# Fitting a minibinder to a helical surface of a PC4-domain protein

The site posed a problem of mixed chemistry: along its helical surface, aromatic and aliphatic side chains lay among acids and lysines. A binder had to cover the nonpolar groups without stranding charges away from water. The target was a transcriptional coactivator p15 (PC4) C-terminal domain-containing protein from candidate division MSBL1, and the binder was a 92-residue helical minibinder.

Target sequence: MADEDVLVSDEIRKDDQTVVRVQVKEFKGSYYFDIREWKDKGSYKGPTKKGVNIPLDRAFNIADVVSDVLEKAYEKMDEHVKEAQEEEMKKDLGSLKKKYGSHT

Starting binder: SALKSYIKAFSKFGYSPAETATLYLLAFLVAMGVSLDKAIDIAVRDVKNELGMELPMEEEELKKKLKESIEKGGKYAIPFRYLYKKIKKVLQ

Computed backbone of the complex, before any changes:
Amino acid sequence: MADEDVLVSDEIRKDDQTVVRVQVKEFKGSYYFDIREWKDKGSYKGPTKKGVNIPLDRAFNIADVVSDVLEKAYEKMDEHVKEAQEEEMKKDLGSLKKKYGSHT
Amino acid sequence: SALKSYIKAFSKFGYSPAETATLYLLAFLVAMGVSLDKAIDIAVRDVKNELGMELPMEEEELKKKLKESIEKGGKYAIPFRYLYKKIKKVLQ
């Protein structure tokens, strides 16, 4: 077990026994960004080997990178939703303009 | 309708029909120049009352999460930005 201080932590539930923790840790005067699976139910409770640890000065853009990747996933989903979508959206927006135009 | 297609697509990313409809209407209202706070109020109210959709949480809780996500990051930030950009392009 490393001699690390957790400065901040948050988590997302993955399944019934597992959370993914996102942490900033301090170790020997340096700061690290950590994303890791943790077991919080069952016989074992604690961190797992499933994670990444990055020096914090290399991780400052991680939120932007995650955002960009997720946005591109929506763009890829749009390619499957059909090219004619633009004409249908124009019709939708025309109707919405009529309904909500007074709020502008 | 484009909204029906986005409901289907966004369900694969874990968004309910009500969440997707709310994001779609919210992105439209903001693109038309409605302030974020007012747009959230209108979108949540009308998805519930005009579209008759079941919200995934209490109305005021959803409004708070939408605002927090869009201003500070969270579940609704990325899909909001995606829809906003798409709508702006079509409105041009």

Every structure, and every gain, loss or tie, was estimated by computation rather than measured. Each step mutated the binder's running best and was compared with it.

## 1. p.Tyr82Ile/p.Lys86Phe

In binder helix 5, Tyr82 lay against target Tyr74 and Glu75 and hydrogen-bonded to Asp78. Binder Lys86 formed a salt bridge with that aspartate and touched target Met89. The variant was predicted to keep its affinity and was not adopted. Ile82 retained target Tyr74 and Glu75, while Phe86 met target Lys82, Glu86 and Met89, so nonpolar contact may have offset the lost polar bonds.

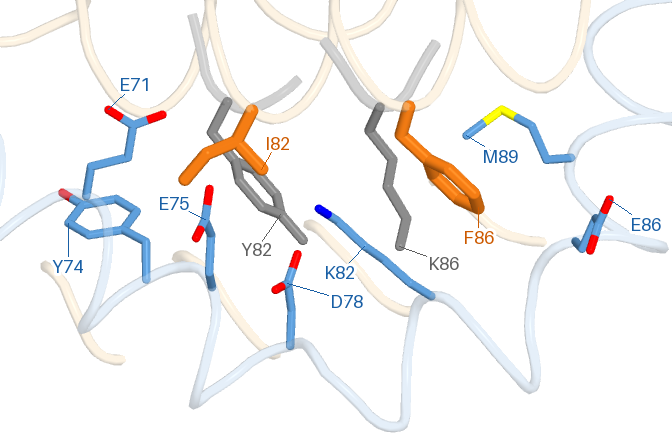
The p.Tyr82Ile/p.Lys86Phe side chains near target Tyr74, Asp78 and Met89, with old residues gray, new ones orange and the target blue. Dashes in these pictures mark polar contacts in a single prediction; only those that persist from model to model count as bonds in the text.

## 2. p.Arg81Lys/p.Tyr82Ile

Binder Arg81 only grazed target Ser67 and Glu71, while neighbouring Tyr82 bonded to target Asp78. Predicted recognition improved, and this variant became the running best. Lys81 formed a salt bridge with target Glu71, and binder Lys86 switched from target Asp78 to Glu86. The new ion pair plausibly helped, although neither mutation was tested alone.

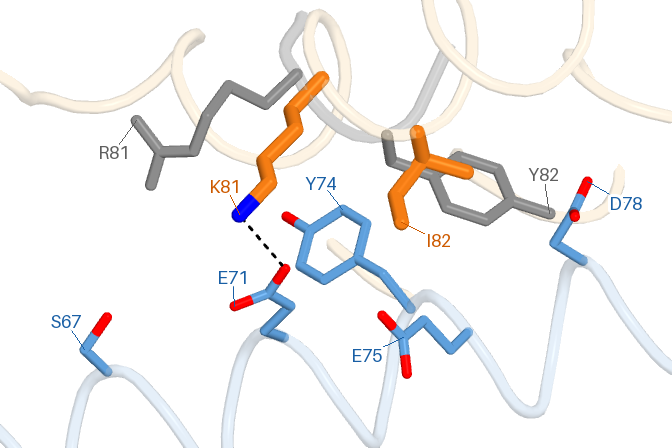
The p.Arg81Lys/p.Tyr82Ile pair beside target Glu71, Tyr74 and Asp78.

## 3. p.Phe28Leu/p.Ile87Glu

Phe28, in binder helix 2, contacted target Leu93, Leu96, Lys97 and Tyr100; binder Ile87 contacted target Met89 and Leu93. The upshot was weaker predicted binding, and the pair was discarded. No reliable pose emerged. Shrinking one side chain and charging another probably suited this hydrophobic patch poorly.

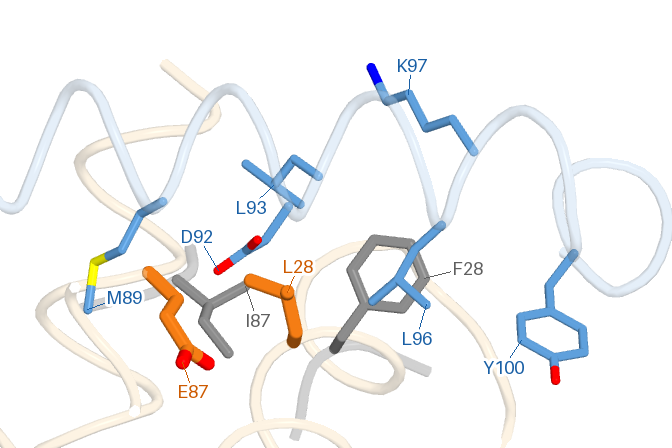
The p.Phe28Leu/p.Ile87Glu pair with target Met89, Leu93, Leu96 and Tyr100.

## 4. p.Lys86Gln

Binder Lys86 now paired with target Glu86 and touched Met89. The variant kept its computed affinity, leaving the running best unchanged. Gln86 hydrogen-bonded to the same glutamate and preserved the methionine contact, suggesting that a positive charge was dispensable here.

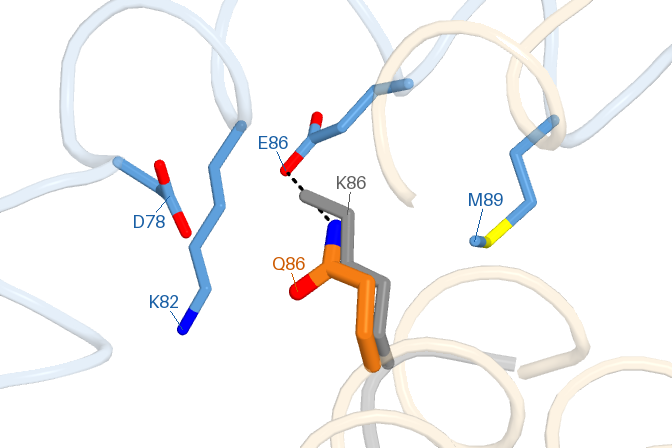
Mutation p.Lys86Gln beside target Glu86 and Met89.

## 5. p.Lys81His

Binder Lys81 supplied the salt bridge to target Glu71. Predicted recognition was poorer than in the running best, so lysine stayed. The variant could not be placed reliably, but histidine, shorter and mostly uncharged, would be expected to pair less well with glutamate.

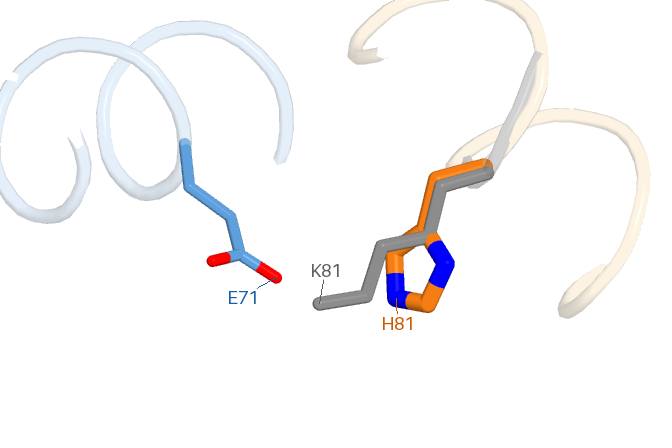
The p.Lys81His variant laid onto the earlier design's pose, with target Glu71.

## 6. p.Phe10Leu

Phe10, in binder helix 1, rested against target Tyr74. This variant was predicted to bind better and became the running best. Leu10 reached both target Tyr74 and Met77, and binder Tyr6 also gained Met77. A branched aliphatic side chain apparently fitted this spot better than a flat ring.

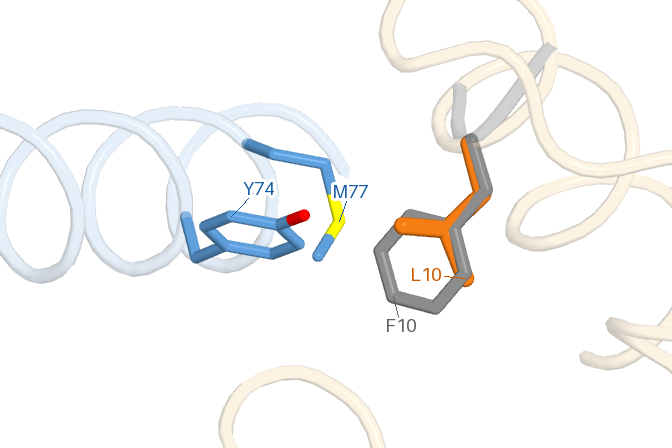
Mutation p.Phe10Leu against target Tyr74 and Met77.

## 7. p.Glu50Asp/p.Lys86Phe

Glu50, in binder helix 3, paired with target Lys99. Binder Lys86, still touching target Met89, was again paired with Asp78. The variant lost predicted affinity and was set aside. Asp50 kept its salt bridge, whereas Phe86 exchanged one for contact with target Lys82, making it the likelier, though unproven, cause.

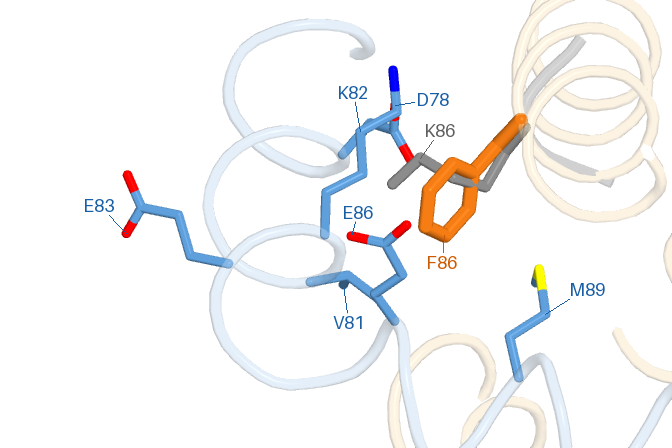
The p.Lys86Phe mutation among target Asp78, Lys82 and Met89.

## 8. p.Phe13Met/p.Tyr15Asn

Binder Phe13 covered target Ala73, Tyr74 and Met77, while the binder's loop residue Tyr15 stacked against and hydrogen-bonded to Tyr74. Modelled recognition was poorer, and both rings were retained. Met13 reached only target Tyr74 and Asn15 scarcely met it, so reduced coverage probably explained the loss.

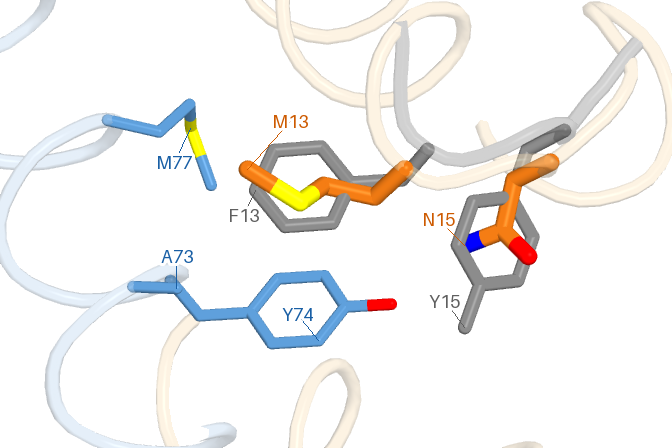
The p.Phe13Met/p.Tyr15Asn pair near target Ala73, Tyr74 and Met77.

## 9. p.Asp46Glu/p.Lys86Tyr

Asp46, in binder helix 3, hydrogen-bonded to target Tyr100, and binder Lys86 engaged target Asp78 and Met89. Predicted binding was much worse, and the pair was rejected. Without a dependable pose, the effects of lengthening the acid and replacing the lysine could not be separated.

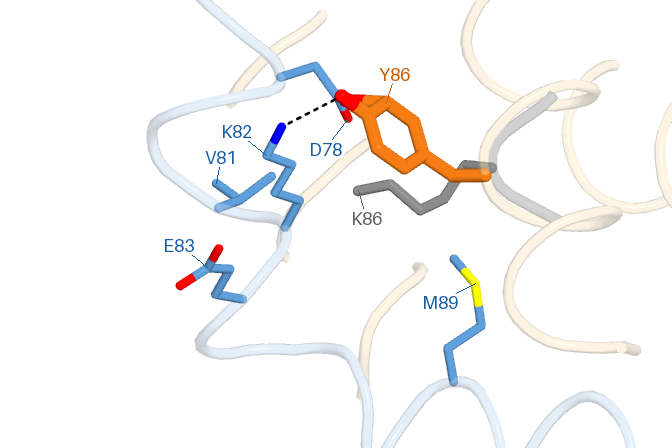
The p.Lys86Tyr mutation near target Asp78, Lys82 and Met89.

## 10. p.Tyr15Asp/p.Tyr24Gln

Binder Tyr15 bonded to target Tyr74; Tyr24, in binder helix 2, touched target Met89 and bonded to Asp92. The variant lost much of its predicted affinity and was dropped. Neither replacement held a stable contact, and the binder shifted, suggesting that one or both tyrosines helped fix its position.

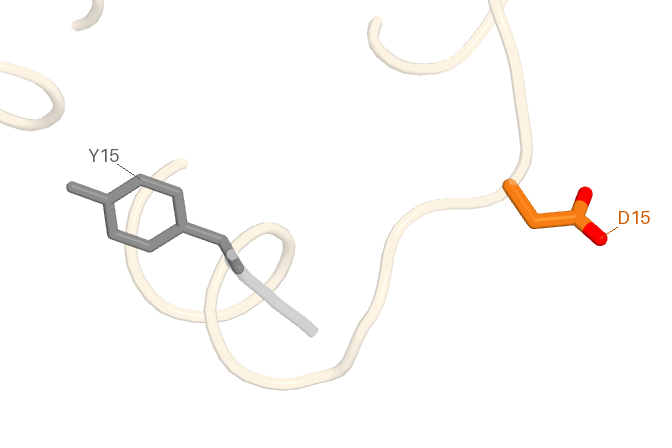
Mutation p.Tyr15Asp, with the old binder laid onto the new pose and no target residue close enough to draw.

## 11. p.Glu50Lys/p.Leu91Glu

Binder Glu50 paired with target Lys99, and Leu91, near the binder's C-terminus, touched target Leu93. Computed recognition roughly equalled that of the running best, which stood. Lys50 sat near the like charge of target Lys99, and Glu91 still touched Leu93. The contacts did not readily explain this tolerance; solvent exposure may have softened both changes.

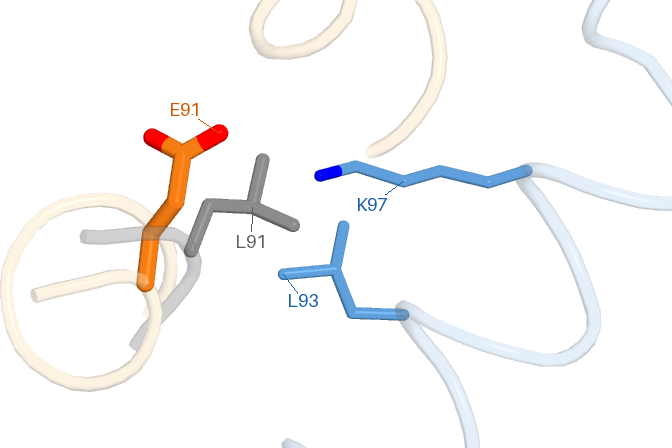
The p.Leu91Glu mutation beside target Leu93 and Lys97.

## 12. p.Leu25Pro/p.Phe28Leu

In binder helix 2, Leu25 touched target Tyr100, and Phe28 spanned target Leu93 to Tyr100. The result was far weaker predicted binding, and neither mutation was kept. No trustworthy pose was obtained. Proline may have distorted the helix, while leucine offered less surface than phenylalanine.

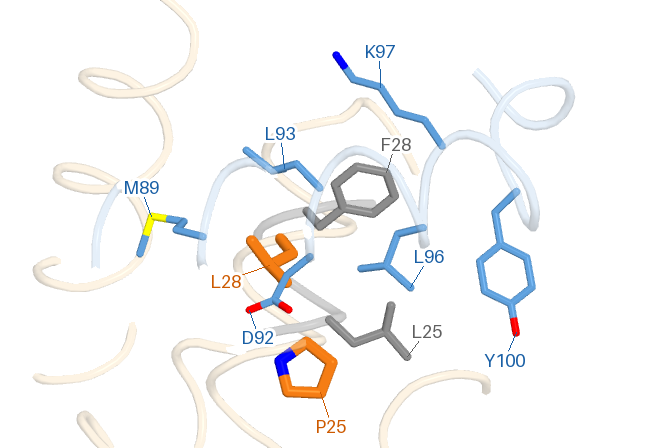
The p.Leu25Pro/p.Phe28Leu pair with target Leu93, Leu96 and Tyr100.

## 13. p.Lys75Pro/p.Pro79Ile

The binder's loop residue Lys75 brushed target Tyr74, and Pro79, early in binder helix 5, rested on it. The variant lost predicted affinity and was discarded. Pro75 made no lasting contact, but Ile79 kept the tyrosine. These small differences explained little, so altered backbone preferences may have mattered.

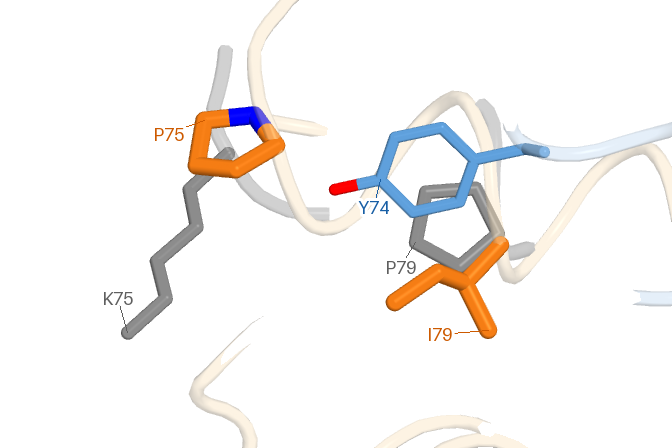
The p.Lys75Pro/p.Pro79Ile pair near target Tyr74.

## 14. p.Ala2Leu

Ala2, at the start of binder helix 1, touched target Met89 and bonded through its backbone to target Asp92. Predicted recognition was poorer, so alanine stayed. Leu2 added contacts with target Val81 and Gln85 and a backbone bond to Glu88, leaving the loss unexplained by the contacts.

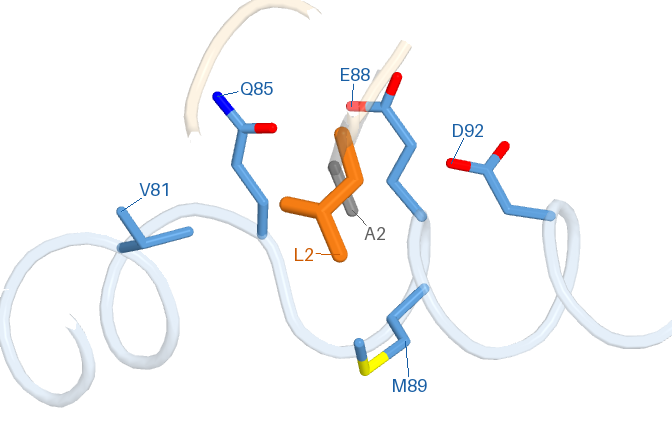
Mutation p.Ala2Leu among target Val81, Gln85, Glu88, Met89 and Asp92.

## 15. p.Lys86Phe

Binder Lys86, paired with target Asp78 and touching Met89, was now replaced alone. The variant was predicted to bind much worse and was rejected. Phe86 met target Lys82 and Met89, while binder Leu10 lost target Tyr74. Since glutamine had been tolerated earlier, poor accommodation of the ring in this background seemed likelier than charge loss alone.

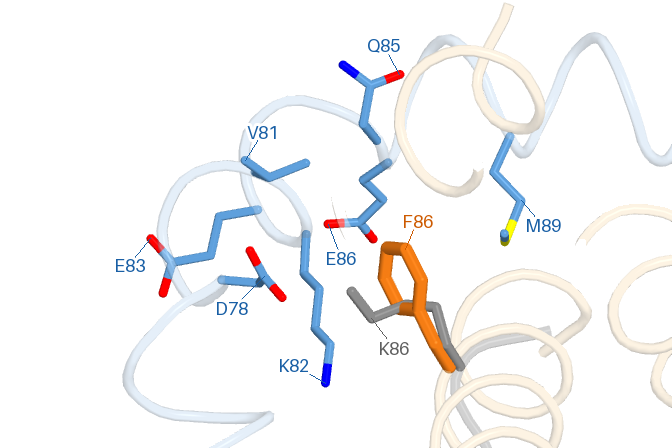
Mutation p.Lys86Phe beside target Asp78, Lys82 and Met89.

## 16. p.Tyr15Leu/p.Ile87Val

Binder Tyr15 bonded to target Tyr74, and binder Ile87 contacted target Met89 and Leu93. The variant lost computed affinity and was not retained. Leu15 held no stable contact, Val87 only skimmed target Met89, and binder Leu25 and Phe28 lost target Tyr100. Both smaller side chains may have loosened the interface.

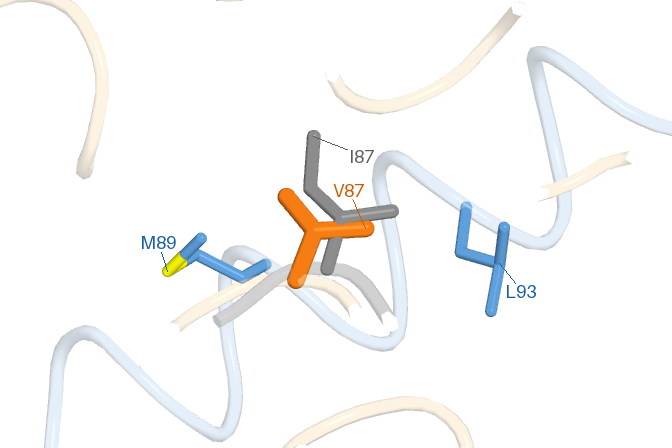
The p.Ile87Val mutation near target Met89 and Leu93.

## 17. p.Lys86Phe/p.Ile87Pro

Binder Lys86 engaged target Asp78 and Met89, while adjacent Ile87 touched target Met89 and Leu93. Predicted recognition improved greatly, making this the running best. Phe86 lay against target Lys82, Glu86, Met89 and Lys90; Pro87 kept Leu93, and binder Phe28 gained target Met89. Proline may have reshaped the helix end to seat a ring that was unfavourable alone, although proline was never tested by itself.

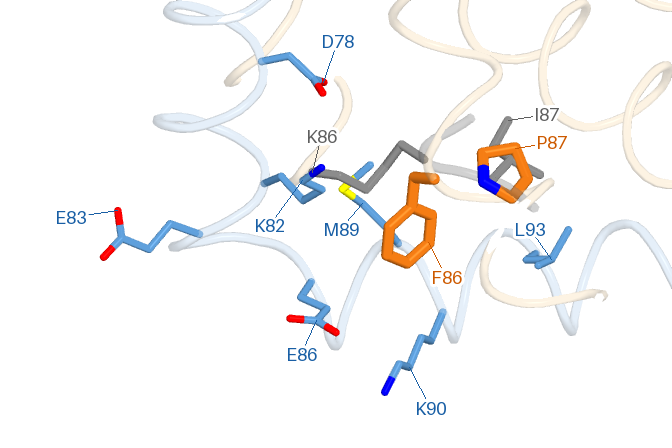
The p.Lys86Phe/p.Ile87Pro pair among target Lys82, Glu86, Met89, Lys90 and Leu93.

## 18. p.Phe86Trp

Binder Phe86 lay along target Lys82, Glu86, Met89 and Lys90. The variant was predicted to bind about as well, and phenylalanine stayed. Trp86 added target Leu93 and a hydrogen bond to Glu86, but contacts rearranged at the binder's N-terminus, possibly cancelling any benefit.

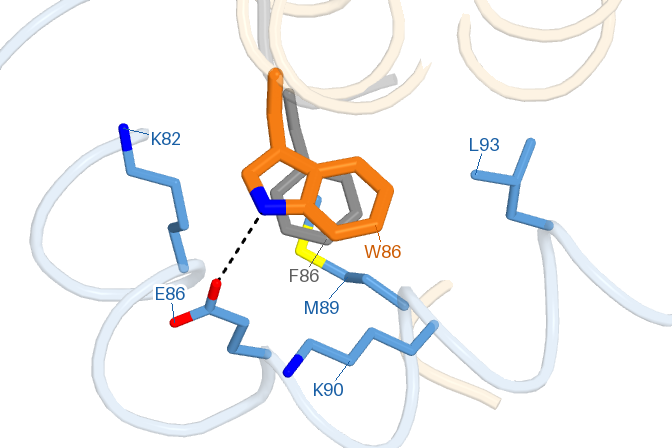
Mutation p.Phe86Trp with target Lys82, Glu86, Met89, Lys90 and Leu93.

## 19. p.Ser5His/p.Tyr6Val

In binder helix 1, Ser5 touched target Val81 and hydrogen-bonded to Gln85. Binder Tyr6 contacted target Met77, Val81 and Met89 and bonded to Asp78. The variant lost predicted affinity sharply and was discarded. His5 bonded to the backbone of target His80, but Val6 hardly reached Met89. Losing the tyrosine was the probable, though unisolated, cause.

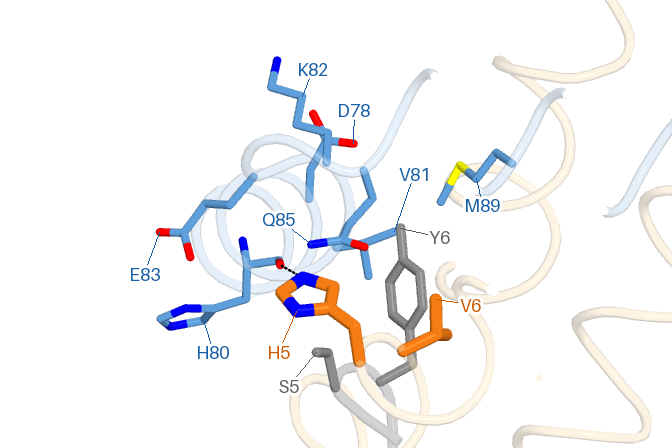
The p.Ser5His/p.Tyr6Val pair near target Asp78, His80, Val81, Gln85 and Met89.

## What the target asked of a binder

The best design came from step 17 and carried p.Phe10Leu/p.Arg81Lys/p.Tyr82Ile/p.Lys86Phe/p.Ile87Pro. Its interface was confidently modelled, and its predicted binding far exceeded that of the starting design.

Final binder: SALKSYIKALSKFGYSPAETATLYLLAFLVAMGVSLDKAIDIAVRDVKNELGMELPMEEEELKKKLKESIEKGGKYAIPFKILYKFPKKVLQ

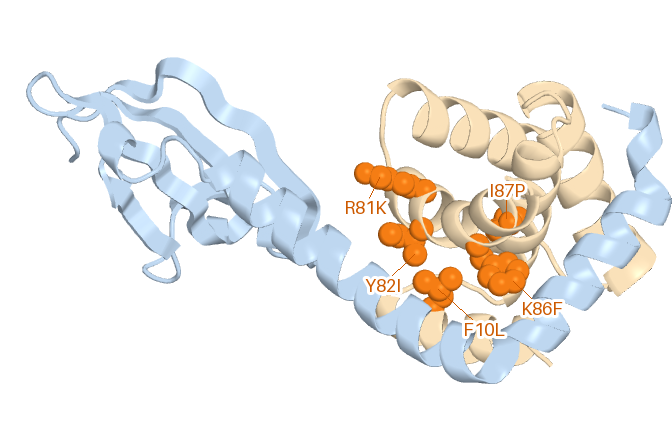
The final complex, with the target pale blue, the binder pale orange and side chains differing from the start as orange spheres.

The predictions favoured close nonpolar coverage of two target regions. Around target Tyr74 and Met77, they preferred leucine at binder position 10 and aromatic residues at 6, 13 and 15. Around target Met89, Leu93 and Leu96, they preferred binder Phe28, with phenylalanine or tryptophan at 86 alongside Pro87. Favoured polar partners were binder Lys81, accompanied by Ile82, for target Glu71, binder Tyr24 for target Asp92, and binder Asp46 for target Tyr100. Many of these preferences rested on paired mutations, and charge at binder positions 50 and 91 appeared negotiable.

The predictions argued against shrinking the aromatic residues at binder positions 6, 13, 15, 24 and 28, and against leucine at 2, histidine at 81, proline within helix 2, or an aromatic residue at 86 without the neighbouring proline.